Designing a minibinder against Mycoplasma ribosomal protein uS10

Target, small ribosomal subunit protein uS10: MAKVTIKVKAFEASLVDAAALKIVETAKAAGAKVSGPVPLPTKREVFTVLKSVHVNKKSREQFEIRTNKRLIKLAEVSAELMDKLQRLNLPSGVKVEVINK

Starting binder, 81 residues: GPELIYDPDEAFRLLRAAMEREARDARAEMARARSRRSRREIYEEYLEDARDLFELFMEDKREAMEEIEEVRRENRRRRRR

Here is the predicted structure of the unmutated complex.
């Protein structure tokens, strides 16, 4: 039986969780064995901009972009399910990576 | 350029929670199994799944560390100009 791992990424936790739920529901409806979604560490990108001449490190402006990540492990995956997952309509801003493992 | 952050405490906590969930799910499945052979097969699958999950977490960490080093290298190069 085929096993597939799906990694889902998005800049908003609500988006990644909604996408993960849709993948899980689709896989369950197709009869696959589903484990997850499992959260992975959030990627944090921090940009620092100096705002004034009287510099306090704690008063500097910082911008943060967070990439939320989830893992979904599928077992007993049919070719029909794989085709469905590739065609799945997910919200804009969601990135999906398929790992055959 | 930006600074990338990898939080090892978050990573360890998430890994431990994931492993505990796998063990709990396997135990529940074995409790429902009708035969010793089925229970053994479920346990062996759990061991494989746990190892695979651990390896997926380690690969995610490795990717993060590689990206962090690349960003640090680029930042050093910009500052030397």
């Amino acid at each position: 039986m085929a096993k597939v791992t799906i990694k889902v990424k998005a800049f908003e936790a609500s988006l990644v969780d909604a996408a993960a739920l849709k993948i899980v529901e689709t896989a369950k409806a197709a009869g696959a064995k589903v484990s997850g979604p499992v959260p992975l560490p959030t990627k944090r990108e921090v940009f620092t901009v100096l705002k004034s001449v009287h510099v306090n490190k704690k008063s500097r402006e910082q911008f943060e972009i967070r990439t939320n990540k989830r893992l979904i492990k599928l077992a007993e995956v049919s070719a029909e399910l794989m085709d469905k997952l590739q065609r799945l309509n997910l919200p804009s801003g969601v990135k999906v990576e398929v790992i055959n493992k | 350029g930006p600074e990338l952050i990898y939080d090892p405490d978050e990573a360890f906590r998430l890994l431990r929670a994931a492993m505990e969930r796998e063990a709990r799910d396997a135990r529940a499945e074995m409790a429902r199994a009708r035969s010793r052979r089925s229970r053994r097969e479920i346990y062996e699958e759990y061991l494989e799944d746990a190892r695979d999950l651990f390896e997926l977490f380690m690969e995610d960490k490795r990717e993060a560390m590689e990206e962090i080093e690349e960003v640090r290298r680029e930042n050093r190069r910009r500052r030397r100009r």

The site on the target has a strand running from K43 to T48, a nonpolar loop from V38 to P41, and a sheet face rich in lysines, including K3, K7, K33, K69 and K73. The binder lays its short N-terminal strand alongside the target strand and covers the loop and sheet with two helices. All structures and binding outcomes here are model predictions, and none is an experimental finding.

1. The first round makes the mutation L14W. Binder L14, in the first helix, rests against target P39, L40 and P41. Predicted target engagement is greatly reduced relative to the starting design, which is kept. The model finds no reliable placement for the variant, perhaps because tryptophan is too bulky to fit between helix and loop.

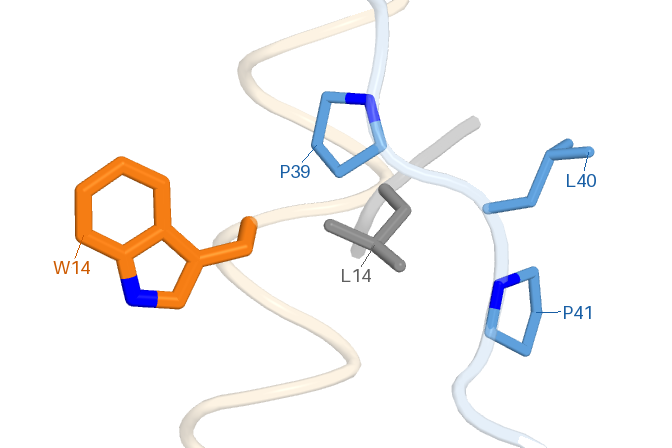
L14W laid onto the earlier pose, with the old side chain gray, the new one orange and target P39, L40 and P41 blue. In every panel, a dashed line is a polar contact in that particular model; the text counts only contacts that most of the models share.

2. Next is L14F+E29P+E67Q. Binder L14 touches the target loop, while E29 in the first helix and E67 in the second form salt bridges with target K33 and K43, respectively. This form is predicted to perform far worse than the start, and its pose is uncertain. Crowding, a helix-disrupting proline and lost charge pairs could each contribute.

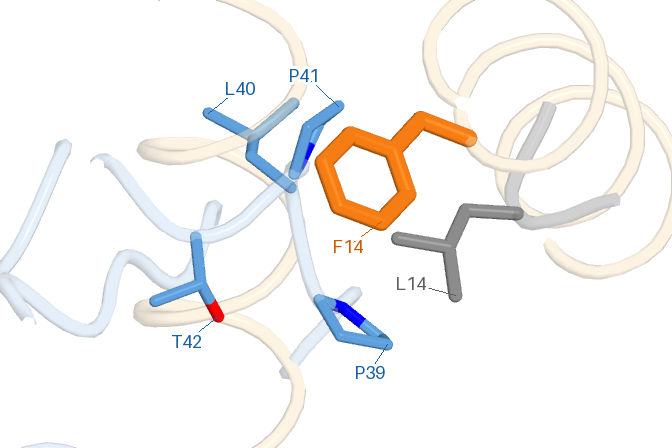
L14F laid onto the earlier pose, beside target P39, L40, P41 and T42.

3. In E3R+I5M+D60Y, two mutations fall in the binder strand, where E3 and I5 make backbone hydrogen bonds to target V46 and R44. Binder D60, in the second helix, pairs with target K7 and K69. From what the model says, the combination likely diminishes binding sharply. No dependable complex emerges, and the cost cannot be divided among the mutations.

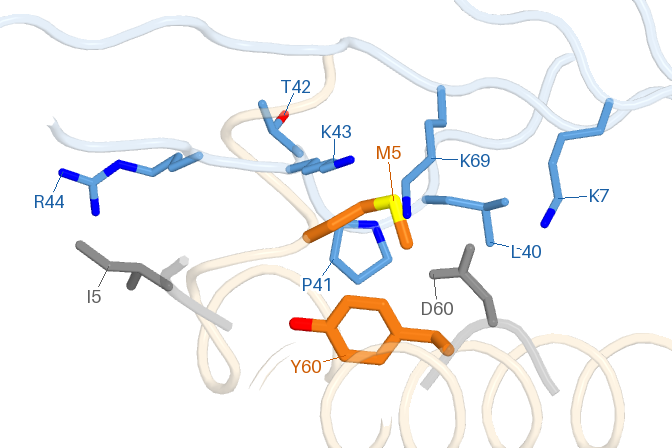
D60Y+I5M laid onto the earlier pose, near target K7, L40, R44 and K69.

4. L14F now appears alone, replacing the binder leucine that lies against target P39, L40 and P41. The variant is predicted to be a much weaker binder than the start, with no settled pose. This mutation would thus be enough to account for round 2. A rigid ring probably fits the loop less well than leucine does.

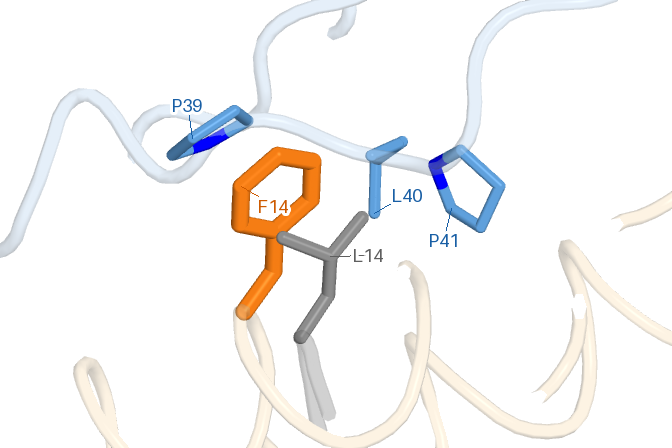
L14F beside target P39, L40 and P41.

5. Consider I5V+E48L+F57W. Binder I5 lies against target R44 and V46; in the second helix, E48 pairs with target K3 and F57 covers target V38 and L40. Checked in silico, this looks like a large downgrade. The model cannot place it confidently. Tryptophan may crowd the loop, though the lost charge or smaller strand residue could also matter.

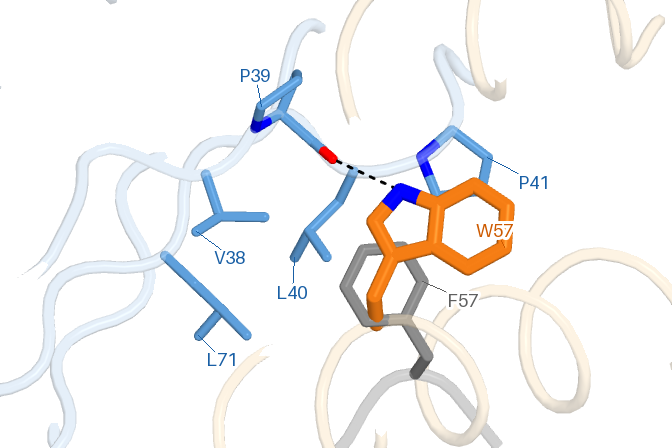
F57W among target V38, P39, L40, P41 and L71.

6. L4I exchanges a binder strand leucine, which leans on target E45, for its isomer. Predicted engagement improves, and this becomes the best design so far. I4 only grazes target R44 and E45, so contacts do not explain the gain. Beta-branched residues favor extended backbones, and isoleucine may help hold the strand ready for pairing.

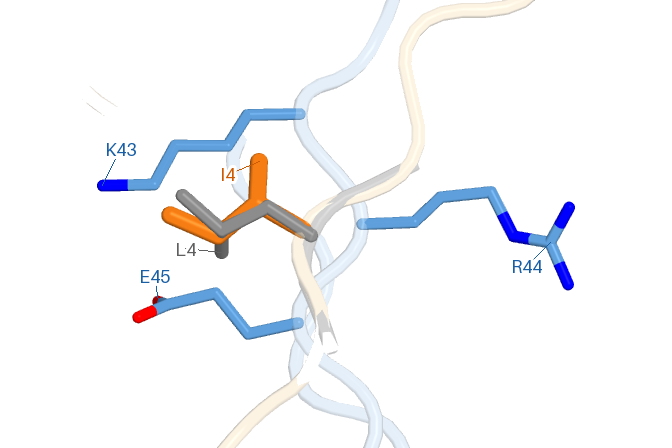
L4I beside target K43, R44 and E45.

7. I4L+D52E+K61Y restores the binder's leucine near target E45 and alters the second helix, where D52 pairs with target K73 and K61 has no lasting contact. This form is expected to perform far worse than the best design so far. Its placement is unresolved. Undoing round 6 plausibly costs something, but the helix mutations are not tested separately.

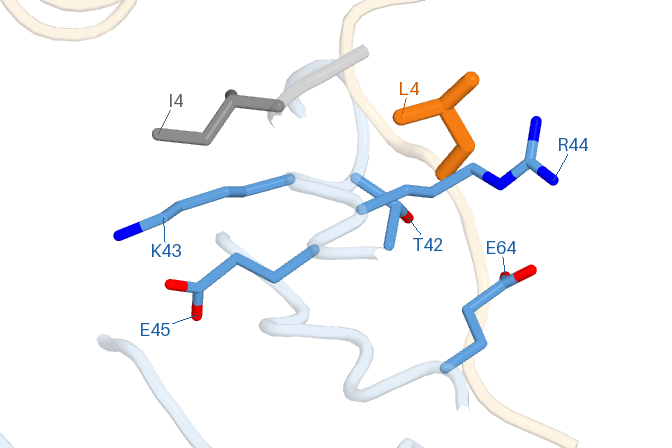
I4L laid onto the earlier pose, near target K43, R44 and E45.

8. E3D+I4L+L14F changes binder E3, whose backbone bonds to target V46, its lightly engaged neighbor I4, and L14 on the target loop. According to the model, binding likely falls steeply. There is no trustworthy pose to inspect. L14F is the leading suspect, given its effect alone.

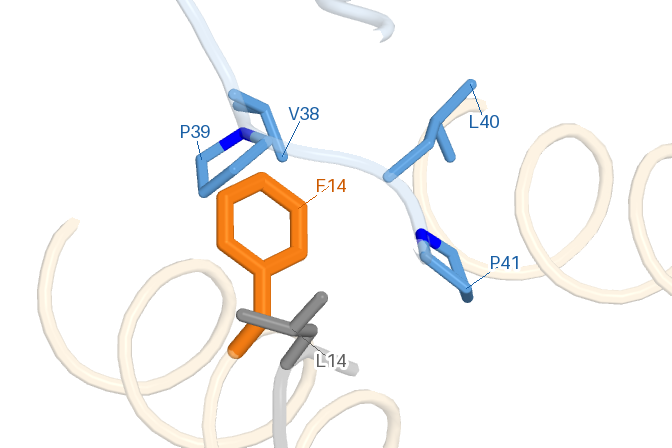
L14F laid onto the earlier pose, beside target V38, P39, L40 and P41.

9. L14A shortens the binder side chain facing target P39, L40 and P41 to a methyl group. The variant is predicted to bind much more weakly than the best design so far. Alanine just brushes P39 and P41, and target P41 loses binder Y6 while gaining binder F57. The likely problem is unfilled space that this rearrangement cannot make up for.

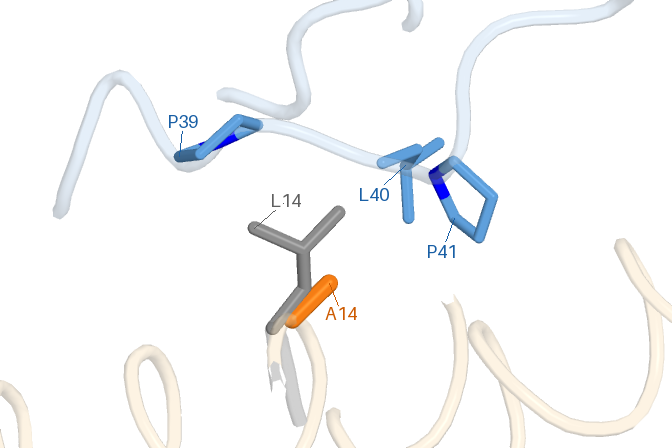
L14A facing target P39, L40 and P41.

10. L14V puts a beta-branched residue at the same loop-facing binder position. In silico, it looks like a major downgrade. Valine still meets target P39 and L40 but misses P41, which now touches binder A11 instead of Y6. Binder D49 also loses its salt bridge to target K3. With larger and smaller residues both faring badly, leucine's particular reach and shape appear to matter.

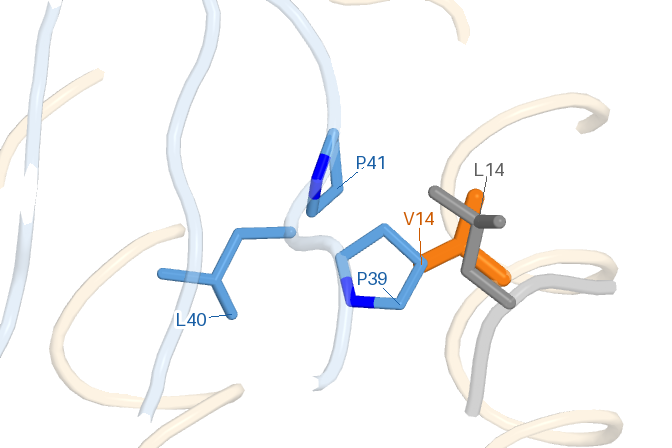
L14V facing target P39, L40 and P41.

11. E29N+E45Q+E67V neutralizes binder glutamates: E29 and E45 pair with target K33, and E67 with target K43. Computed engagement is greatly reduced relative to the best design so far. No reliable pose is found. The lysine-rich surface probably favors an acidic partner, although asparagine and valine could also destabilize the helices.

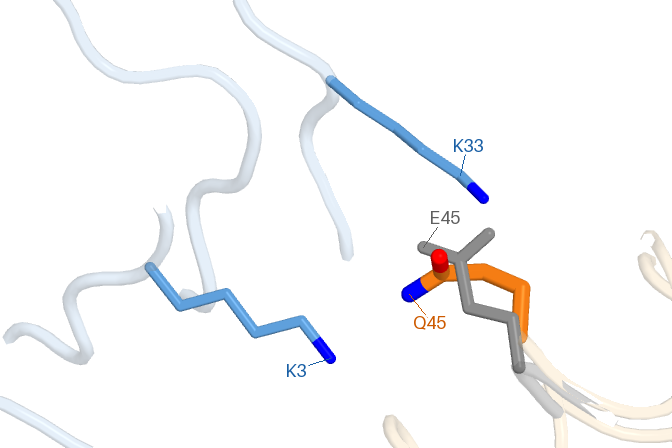
Binder E45Q laid onto the earlier pose, near target K3 and K33.

12. D60A replaces the binder aspartate that bridges target K7 and K69 and sits against target L40. Against the target, this form is predicted to perform far worse than the best design so far. The model no longer settles on a complex. Here the mutation stands alone, which suggests that a carboxylate between these lysines is an important anchor.

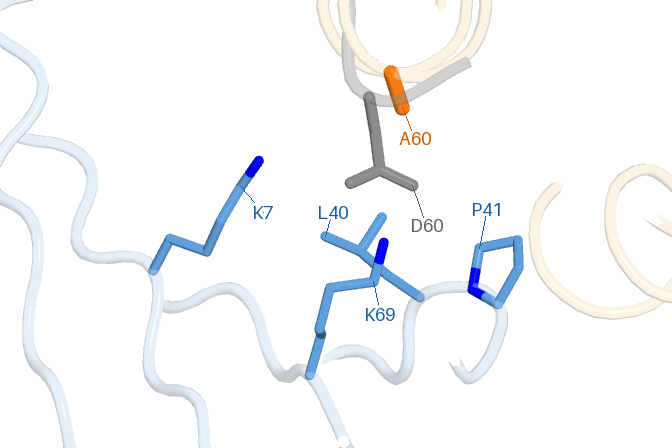
D60A laid onto the earlier pose, among target K7, L40, P41 and K69.

13. I5V+L14S+D60N involves each part of the site: binder I5 meets the target strand, L14 the loop, and D60 target K7 and K69. From what the model says, it likely diminishes binding greatly. The pose is again uncertain. Serine is small and polar and asparagine is uncharged, so the losses inferred in rounds 9 and 12 may both apply.

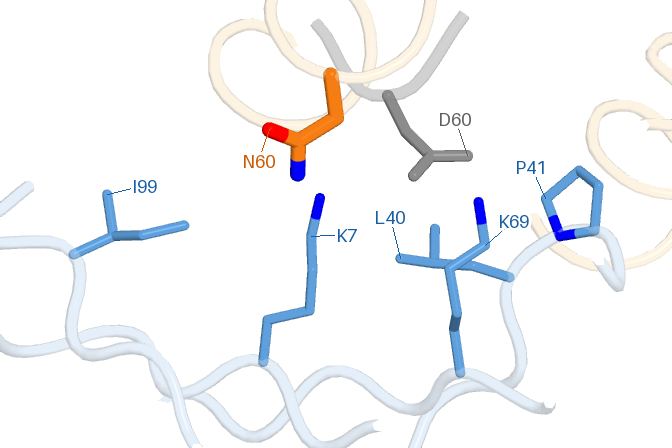
D60N laid onto the earlier pose, near target K7, L40 and K69.

14. P2R replaces a binder strand proline that rests on target F47. The variant is predicted to be a stronger binder than the best design so far, and P2R is carried forward with L4I. Arginine keeps the F47 contact and adds a salt bridge to target E45, while binder G1 gains a backbone hydrogen bond to target T48. Both the charge pair and the longer strand pairing plausibly help.

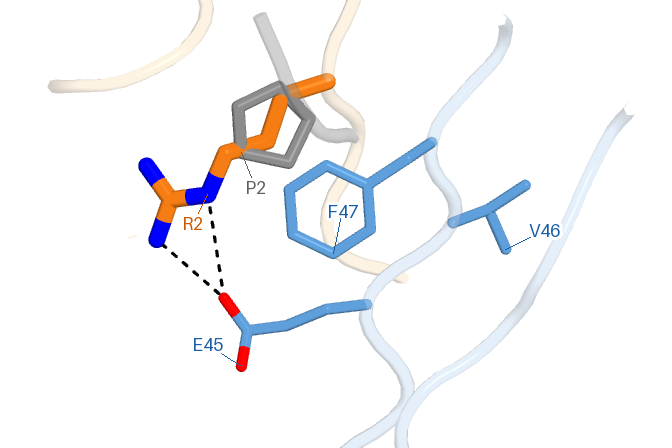
P2R beside target E45, V46 and F47.

15. In R21Q+L56D+R79A, binder R21 in the first helix skims target G36 and V38. In the second, L56 lies on target T5 and L71, and R79 has no regular partner. Checked in silico, the set looks like a wash and is not kept. D56 retains L71 and pairs with target K73 and K101, but binder D49 loses K73, and Q21 makes no lasting contact. Gains and losses may simply cancel.

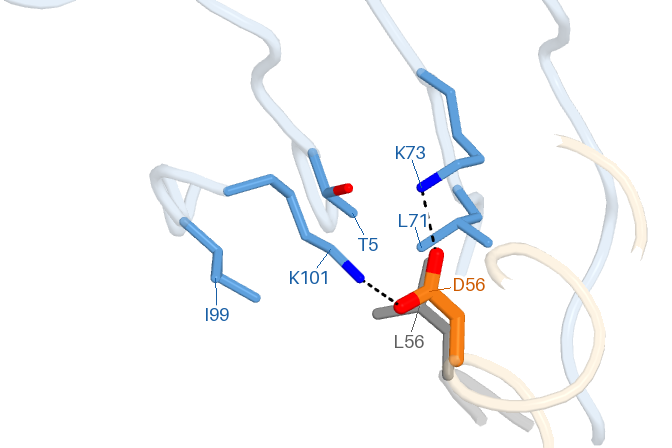
L56D among target T5, L71, K73, I99 and K101.

16. I5Y+A11F+A64V enlarges binder I5, which lies against target R44 and V46; first-helix A11, which touches target P41; and second-helix A64, which has no steady contact. Predicted engagement improves, so all three mutations join the best design so far. Y5 preserves the strand contacts, F11 rests on P41, and V64 grazes target K43 and K69. Binder I4 and D60 also gain packing against target E45 and K69, respectively. A better-filled interface is a reasonable explanation, though no single mutation can take the credit.

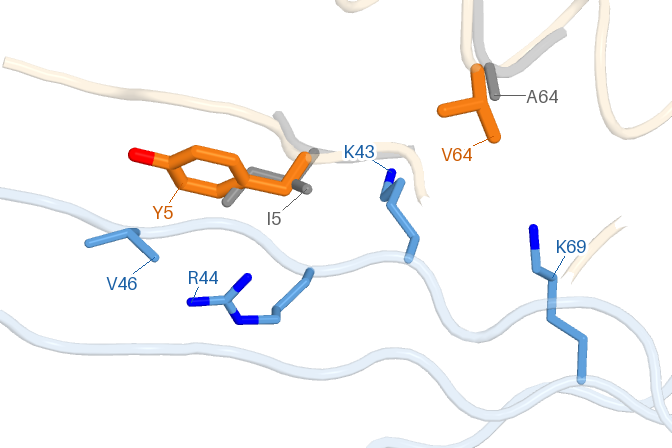
I5Y+A64V with target K43, R44, V46 and K69.

17. I4D puts an acid in the binder strand, where isoleucine now lies against target K43 and E45. This form is modelled to perform far worse than the best design so far. The packing disappears, and D4 sits close to the negative charge of target E45. Repulsion and aspartate's low strand preference are likely causes, the latter agreeing with round 6.

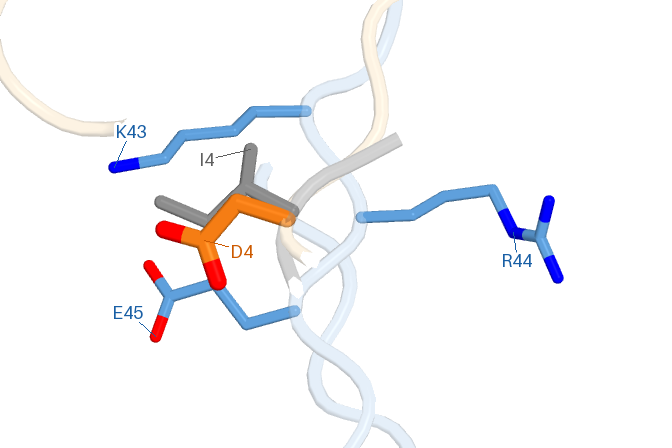
I4D beside target K43, R44 and E45.

18. Y5H+R21Q+E59D changes binder Y5, which covers target R44 and V46, along with R21 and second-helix E59, which lightly touch target V38 and K101, respectively. By the model's account, it likely leaves binding about the same, and it is not kept. H5 holds the backbone bond to R44 but loses the side-chain packing, and Q21 has no steady partner. A new salt bridge from binder D59 to target K101 may compensate.

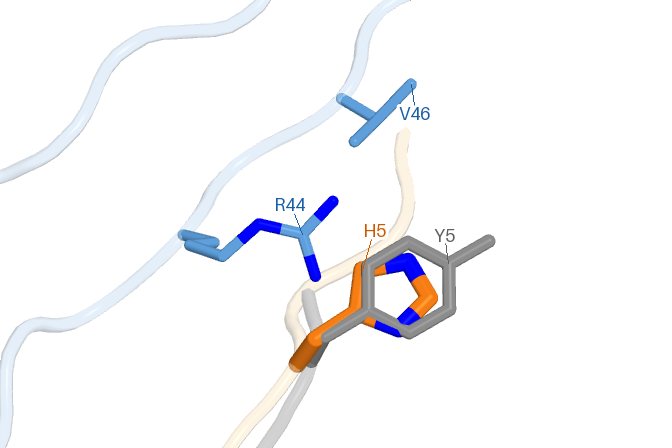
Y5H beside target R44 and V46.

The best design overall comes from round 16 and carries P2R+L4I+I5Y+A11F+A64V. It is predicted to bind far better than the start, and the model is confident in its interface.

Final binder: GREIYYDPDEFFRLLRAAMEREARDARAEMARARSRRSRREIYEEYLEDARDLFELFMEDKREVMEEIEEVRRENRRRRRR

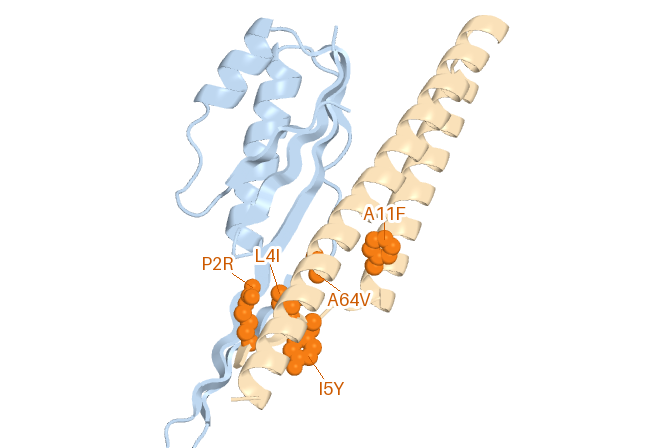
The whole final complex, with the target pale blue, the binder pale orange and side chains that differ from the start as orange spheres.

What does this target want? The predictions favor a binder strand whose positions 1, 3 and 5 pair through the backbone with target T48, V46 and R44. Arginine suits binder position 2, where it reaches target E45 and F47. Isoleucine is preferred to leucine at position 4, and aspartate there is strongly disfavored. Binder Y5, F11 and V64 are favored as a group.

Over the target's nonpolar loop, the predictions favor leucine at binder position 14, with F11 and F57 covering the same stretch. Tryptophan, phenylalanine, valine and alanine at position 14 each carry a large predicted cost, so being nonpolar is not enough.

Facing the target's lysines, the predictions favor acidic helices. The clearest case is binder D60, between target K7 and K69; the evidence for binder E29, E45, E48 and E67 comes only from combined mutations. Binder positions 21, 56 and 59 appear more tolerant in the combinations tried. The changes to avoid are resizing binder L14, removing the charge of D60 or of several glutamates at once, and placing an acid at position 4 beside target E45.